# Substitutions in a nanobody against a DUF497 protein

The target, a bacterial DUF497-containing protein or one domain of it: MLFLYHLDVEFEFDPQKNETNKEKHSIDFETVKKLWAGFSVEFAVEHPIENRFAIIGKIEGKFYTAIYTLREERIRIISCRRSRTKEIKLYEKNFQKTKNT

The starting nanobody: QVQLQQSGGGLVQAGGSLRLSCAASGRLSPNGYVGWFRQAPGKEREFVGGIRLIFGATTYADSVRGRFTISRDDAKATVYLQMNSLKPEDTAVYYCATGNFGIVDLGEGDVDIWGQGTQVTVSS

Predicted complex (target, then binder):
């Protein structure tokens, strides 16, 4: 009862999917962790089996969208690709709210 | 269900400082955040700043950047808003809020729980 927050958050991923993602999308999941280190926009993604989330952010000036899920205390990265136009617009709309206040 | 208890606030002269507290009663999601919002009379509620539980990443509205700092004490399950160099235009009711994901999900529809609000009044 003394700790109400998670003190340590860990990441995990399937090594095979990481390799496939690097080959297909030119980014590995270790690099994808950077999406959580700065400004990002997230939303829930419908999935028939588990709760999934999308995170949109910039890594080295490029926009990426990653899909992840929660496994107990861990963030499980499922996939990551370059962001689509509508995802970039959503990111920029929310980033503008930090500018206009 | 998590509840947020706010404390701090009050009357302060321009140029002064104030620290607001937001204590969580319960466990926040690993991908969660705590955000600060404010609402001045006759205005819509606006984003002030937020902190993500992952890595402690912070984001601030331009109007407060460099003057306000968000920090946390995980042992006390508390997030703080340190407000320095206060101006009369910072006068508002301040709310903390939490959601299951995103530090900059600025739509009020993505907030799960709101704190009760704390009045901050900055006099000249």

The site included a hydrophobic patch around target Phe11 and Trp36, a neighbouring surface at Tyr68 and Leu70, and a strand running from Val41 to Ala44. Numbering is sequential along each chain, with no antibody scheme. All structures and effects were computed, not measured by experiment.

## The hydrophobic patch and its neighbours

Swapped into the starting design, p.Ile54Val, p.Ile103Arg and p.Val104Pro greatly impaired predicted binding. Binder Ile54 had rested against target Val9, Phe11, Trp36 and Ile75, while positions 103 and 104 had made little contact. The mutant had no reliable pose, leaving the cause open.

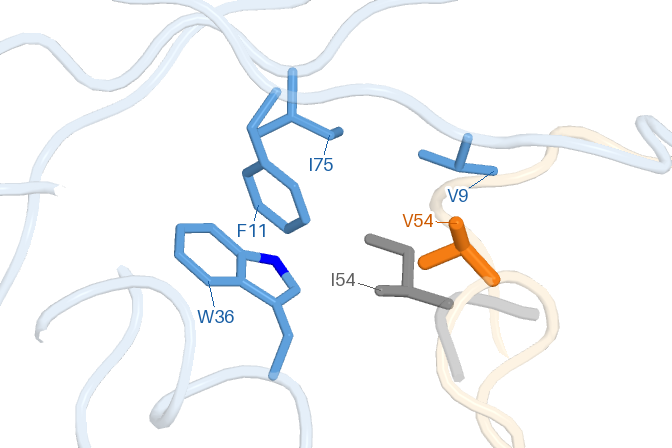
The p.Ile54Val substitution overlaid on the earlier pose near target Val9, Phe11, Trp36 and Ile75, with the old side chain gray, the new orange and target residues blue. In every panel, a dashed line is a polar contact in that particular model; the text goes by what most predictions agree on, which may be fewer bonds.

The model's verdict on p.Arg52Lys, p.Ile54Val and p.Asn100Arg was greatly improved binding, and all three were carried forward. Binder Lys52 gave up arginine's salt bridge to target Glu42, kept the hydrogen bond to Ser40 and added bonds to the Trp36 and Gly38 backbone. Binder Val54 held the patch except for target Ile75, Arg100 grazed target Phe53, and Phe55 reached target Lys33. Credit could not be divided, but valine at 54 was evidently acceptable.

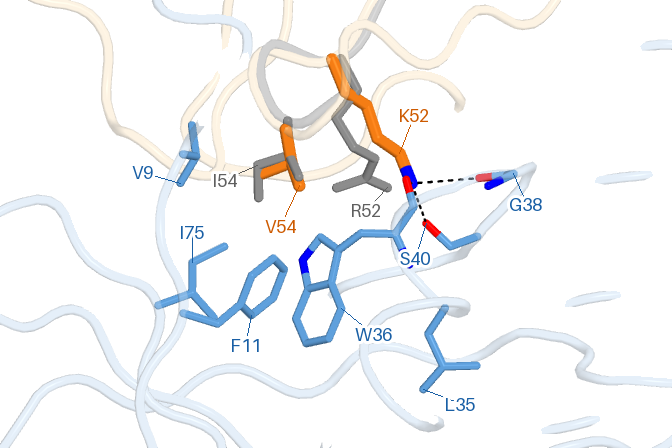
The p.Ile54Val and p.Arg52Lys substitutions beside target Phe11, Trp36, Gly38 and Ser40.

When p.Asn31Ser, p.Phe55Ile and p.Leu106Tyr were introduced into the best design so far, predicted binding was sharply weakened. No dependable pose emerged. Binder Asn31 had hydrogen-bonded to target Tyr68, and Phe55 had covered target Phe11, Lys33, Trp36 and Ala37; smaller side chains may have reached neither surface well.

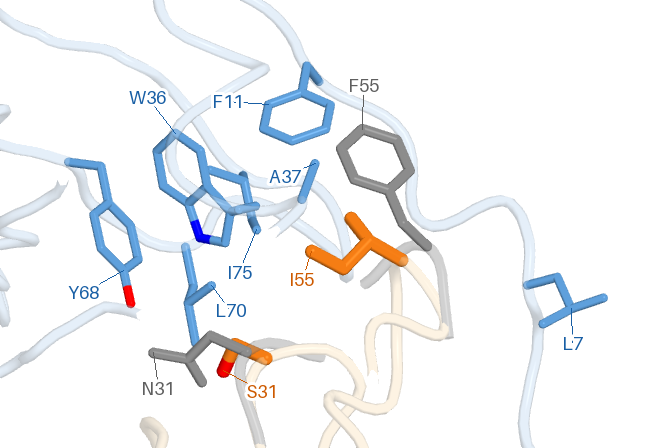
The p.Phe55Ile and p.Asn31Ser substitutions overlaid on the earlier pose near target Trp36 and Tyr68.

With p.Arg27Tyr, p.Phe55Ser and p.Gly102Ala, modelled binding went far down. The complex could not be placed with confidence. Tyrosine lacked the charge behind binder Arg27's salt bridge to target Glu73, and serine offered the aromatic patch little nonpolar surface.

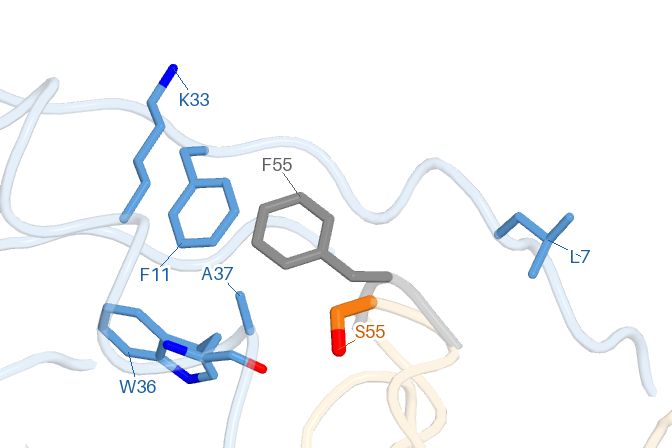
The p.Phe55Ser substitution overlaid on the earlier pose near target Phe11 and Trp36.

## CDR3 and the target strand

The binder was altered by p.Leu53Tyr, p.Phe101Leu and p.Gly102Arg. Its predicted grip stayed about the same, and the mutant was not adopted. Binder Leu101 still lay against target Glu42, Phe43 and Phe53, suggesting that an aliphatic side chain could replace the ring. Binder Arg102 bonded to the target Glu42 backbone, and position 53 remained peripheral.

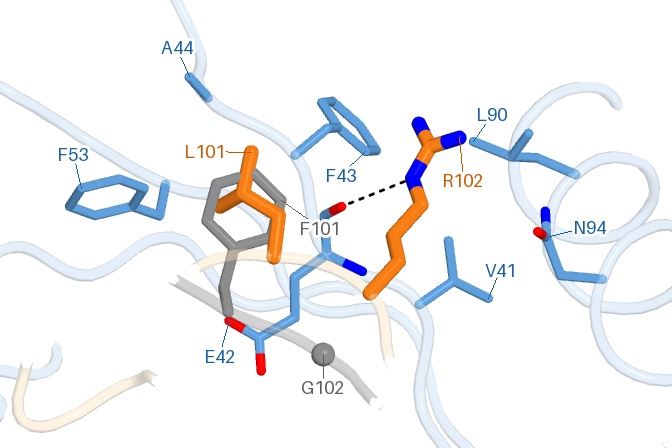
The p.Phe101Leu and p.Gly102Arg substitutions beside target Glu42, Phe43 and Phe53.

Placed in the best design so far, p.Asn31Leu, p.Thr59Val and p.Val104Ile severely impaired predicted binding. Binder Thr59 and Val104 had both touched target Phe39. Leucine at 31 could not hydrogen-bond to target Tyr68, though without a trustworthy pose this explanation remained tentative.

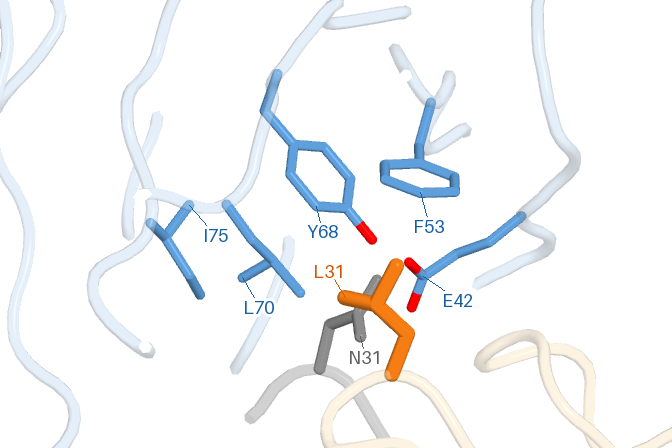
The p.Asn31Leu substitution beside target Tyr68 and Leu70.

Model output for p.Gly102Leu, p.Val104Pro and p.Asp105Ala showed improved binding, and these joined the best design so far. Binder Asp105 had only brushed target Asn94. Ala105 nestled against target Val41, Phe43 and Leu90, with backbone hydrogen bonds to Glu42 and Asn94. Removing a charge plausibly let the loop settle on this nonpolar surface, perhaps helped by proline's rigidity. Binder Leu102 and Pro104 made little contact themselves, but Ile103 gained target Phe39 and Arg100 settled against target Phe53.

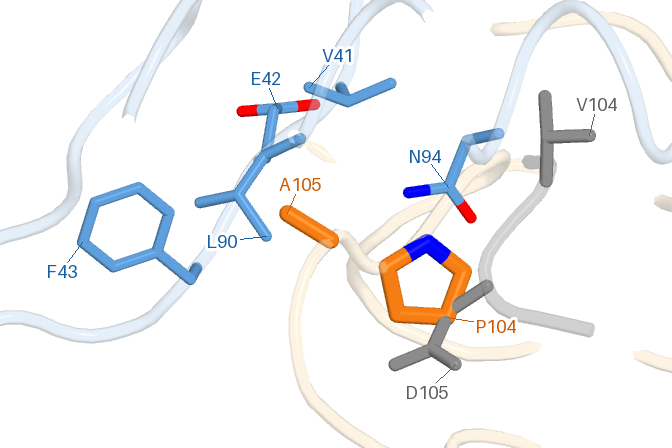
The p.Asp105Ala and p.Val104Pro substitutions near target Val41, Phe43 and Leu90, with the old binder overlaid on the new pose.

## CDR2 and the surface around target Trp36

When p.Ser29Phe, p.Val54Trp and p.Phe55Thr were introduced, computed binding was much weakened. No credible pose was found. Binder Ser29 had lacked a steady partner, but Val54 and Phe55 had shared target Phe11 and Trp36. Tryptophan may have crowded this patch while threonine underfilled it.

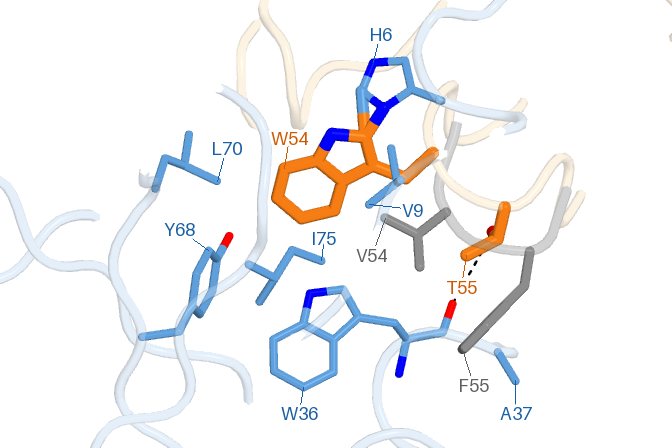
The p.Val54Trp and p.Phe55Thr substitutions beside target Val9, Trp36 and Ala37.

With p.Ser29Met, p.Val54Thr and p.Ala57Gly, predicted binding fell steeply. Binder Thr54, shaped like valine but polar, only skimmed the patch, and Gly57 lacked the methyl group that had met target Ala37. Binder Met29 merely grazed target Leu70. Lost hydrophobic packing was a likely cause.

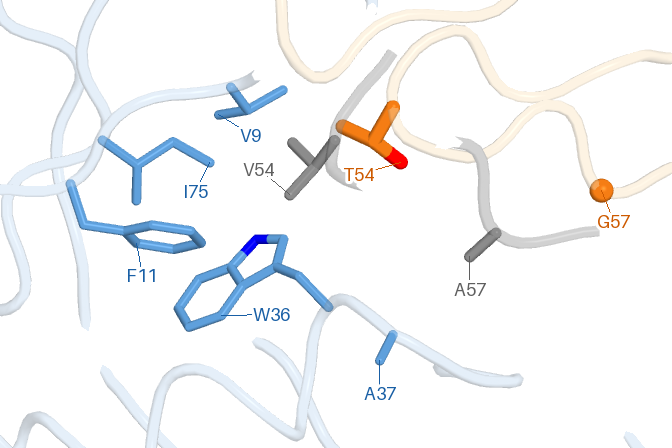
The p.Val54Thr and p.Ala57Gly substitutions beside target Val9, Trp36 and Ala37.

## The flanks of the interface

The binder was altered by p.Arg100Asn, p.Ala105Asp and p.Asp110Asn. Its modelled grip was loosened. Binder Asn100 lost target Phe53, and position 110 made no steady contact either way. Binder Asp105 left the nonpolar surface for a salt bridge with target Lys97, while Leu106 lost target Phe43 and Leu90. The new ion pair apparently did not repay the lost packing.

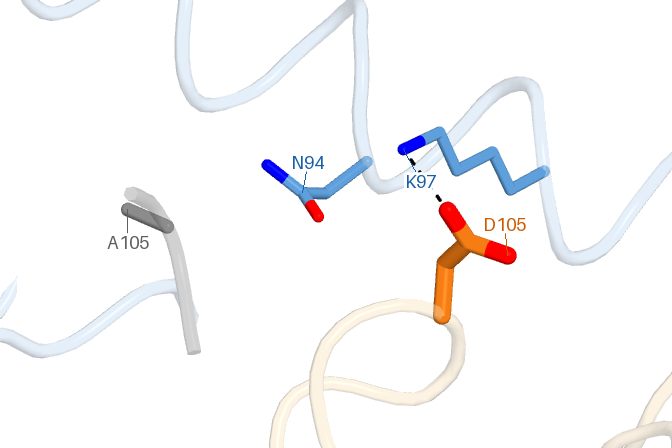
The p.Ala105Asp substitution near target Asn94 and Lys97, with the old binder overlaid on the new pose.

Swapped into the best design so far, p.Leu53Ile, p.Thr59Asn and p.Leu106Gln impaired predicted binding. Binder Ile53 lost target Leu4, and Asn59 traded target Phe39 for a hydrogen bond to Thr98. Binder Gln106 abandoned target Phe43 and Leu90, a surface probably ill suited to its polar amide.

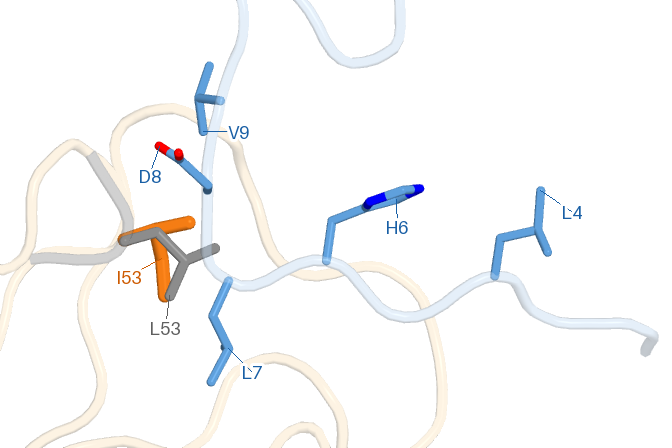
The p.Leu53Ile substitution beside target Leu4 and Val9.

For p.Leu28Met, p.Pro30Phe and p.Lys52Asn, the model reported badly impaired binding. The pose was too uncertain to read. Binder Leu28 had contacted target Leu4, and Pro30 target Leu70 and Glu73. Asparagine at 52 may have been too short to keep lysine's hydrogen bond to target Ser40.

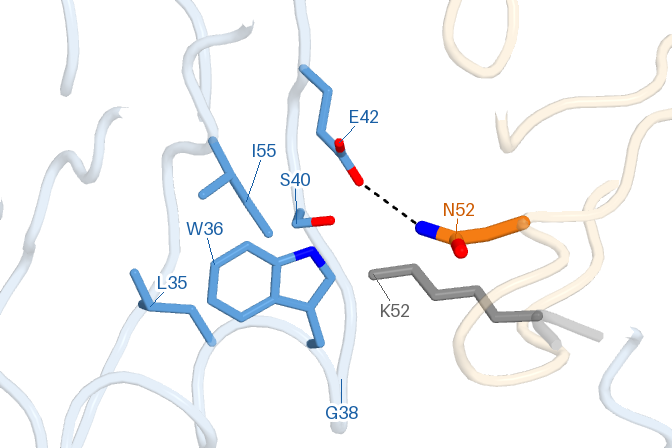
The p.Lys52Asn substitution beside target Trp36, Gly38 and Ser40.

## CDR1 and target Tyr68

When p.Gly26Ser, p.Asn31Ile and p.Leu106Met were introduced, predicted binding was greatly weakened. Binder Ile31 lay against target Leu70 and Ile75 but lost Tyr68, while Ser26 and Met106 found no steady partners. Since binder Met106 let go of target Phe43 and Leu90, shape may have mattered there as well as hydrophobicity.

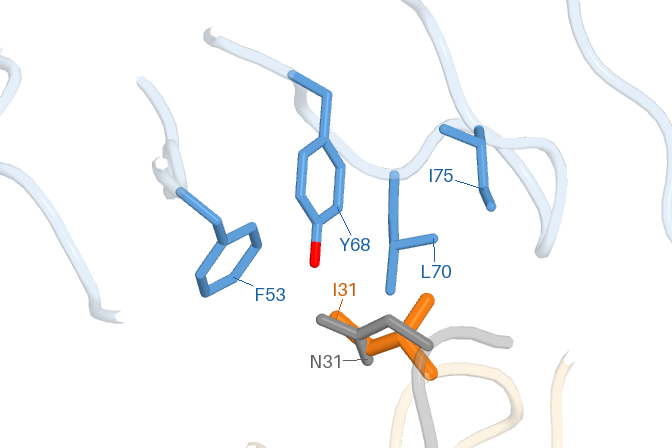
The p.Asn31Ile substitution beside target Tyr68, Leu70 and Ile75.

With p.Pro30Asn, p.Asn31Pro and p.Leu53Met, computed binding dropped heavily. Binder Asn30 only brushed target Leu70 and Glu73, Pro31 made no lasting contact, and Met53 barely reached target Leu4. Binder Arg27 also lost its salt bridge to target Glu73, suggesting that CDR1 had loosened as a unit.

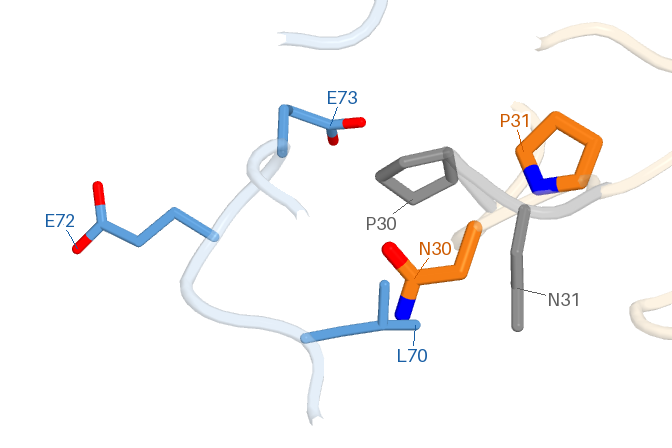
The p.Pro30Asn and p.Asn31Pro substitutions near target Leu70 and Glu73, with the old binder overlaid on the new pose.

## Across the three loops

The binder was altered by p.Asn31Ser, p.Thr59Ser and p.Ile103Gln. Its predicted grip was greatly loosened. Binder Ser31 touched target Tyr68 without a hydrogen bond, and Ser59 lost target Phe39. Binder Gln103 bonded to the target Glu42 backbone but gave up isoleucine's packing on Phe39, Val41 and Asn94. Binder Ala105 also lost contacts, as though it had depended on that anchor.

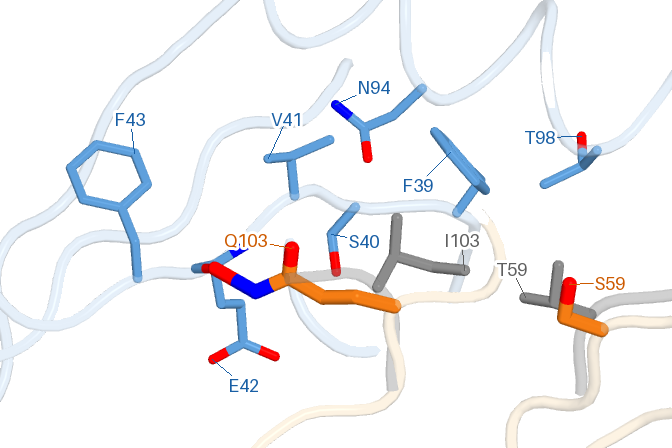
The p.Ile103Gln and p.Thr59Ser substitutions beside target Phe39, Val41 and Glu42.

Placed in the best design so far, p.Asn31Trp, p.Phe101Lys and p.Ala105Leu strongly impaired modelled binding. No convincing pose remained. Possible causes included excess bulk at 31 and 105, and a charge where binder Phe101 had met target Phe43 and Phe53.

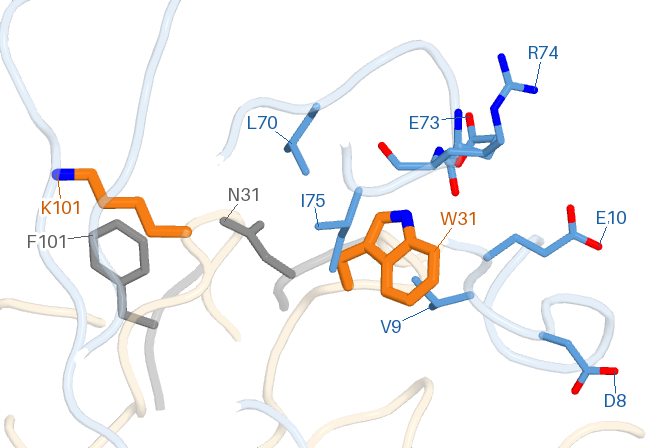
The p.Asn31Trp and p.Phe101Lys substitutions overlaid on the earlier pose, with target Val9, Leu70 and Ile75.

Model output for p.Phe55Leu, p.Phe101Pro and p.Ile103Thr showed greatly impaired binding. Each new side chain covered less: binder Leu55 lost target Phe11 and Lys33, Pro101 lost target Phe43, and Thr103 kept only target Val41. Backbone bonds from binder 103 and 105 to target Glu42 also disappeared, suggesting that packing had supported them.

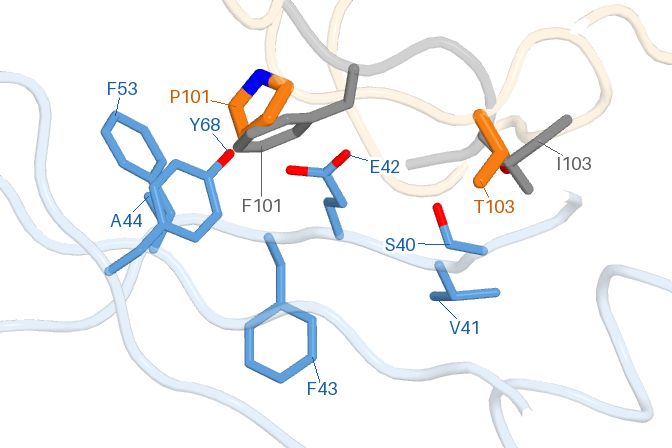
The p.Ile103Thr and p.Phe101Pro substitutions beside target Val41, Glu42 and Phe43.

When p.Asn31Leu, p.Phe55Ile and p.Phe101His were introduced, predicted binding was severely weakened. There was no reliable pose to inspect. The binder had lost its amide beside target Tyr68 and its ring beside target Trp36, and carried a more polar ring at 101; any could have contributed.

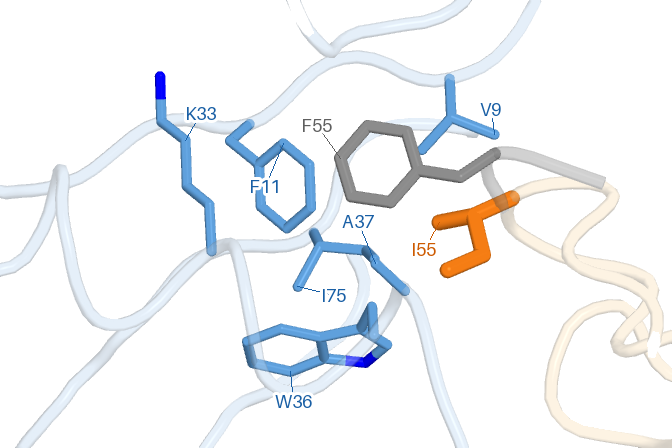
The p.Phe55Ile substitution beside target Phe11, Trp36 and Ala37.

With p.Leu28Tyr, p.Asn31Met and p.Ile103Tyr, computed binding went far down. The pose shifted: binder Tyr28 lost target Leu4, Met31 exchanged target Tyr68 for Ile75, and Tyr103 kept only target Phe39. The larger side chains may have displaced the nanobody, since binder Val54 also lost target Phe11.

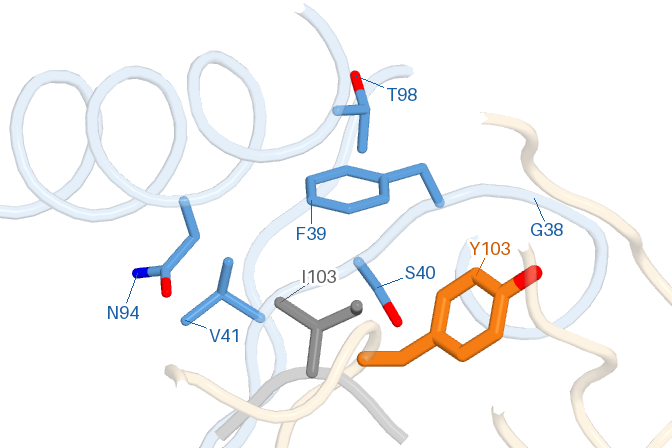
The p.Ile103Tyr substitution beside target Phe39, Val41 and Asn94.

## What the target wants from a binder

The best design overall carried p.Arg52Lys, p.Ile54Val, p.Asn100Arg, p.Gly102Leu, p.Val104Pro and p.Asp105Ala. It had a confidently modelled interface and far better predicted binding than the start.

Its sequence: QVQLQQSGGGLVQAGGSLRLSCAASGRLSPNGYVGWFRQAPGKEREFVGGIKLVFGATTYADSVRGRFTISRDDAKATVYLQMNSLKPEDTAVYYCATGRFLIPALGEGDVDIWGQGTQVTVSS

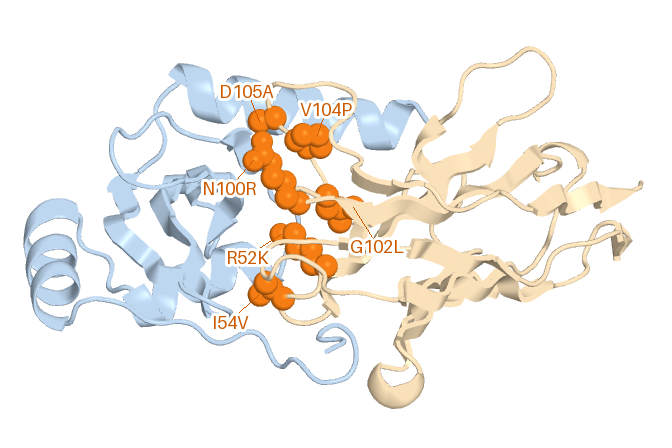
The final complex, with the target pale blue, the binder pale orange and side chains differing from the start as orange spheres.

Because substitutions came in threes, these preferences remained inferences. On the patch around target Trp36, the predictions favored binder Val54, Phe55 and Ala57, with Lys52 bonding to target Ser40. In CDR1 they favored Asn31 bonding to target Tyr68, supported by Pro30 and by Arg27's charge opposite target Glu73. Every mutant that replaced binder Asn31 or Phe55 fared far worse.

Along the target strand, the predictions favored nonpolar binder side chains: phenylalanine or leucine at 101, isoleucine at 103, a small alanine at 105 and leucine at 106, with 103 and 105 pairing their backbones with target Glu42. They disfavored polar or charged replacements at these positions, extra bulk at 31, 54, 103 or 105, and trading nonpolar packing for an isolated hydrogen bond or salt bridge.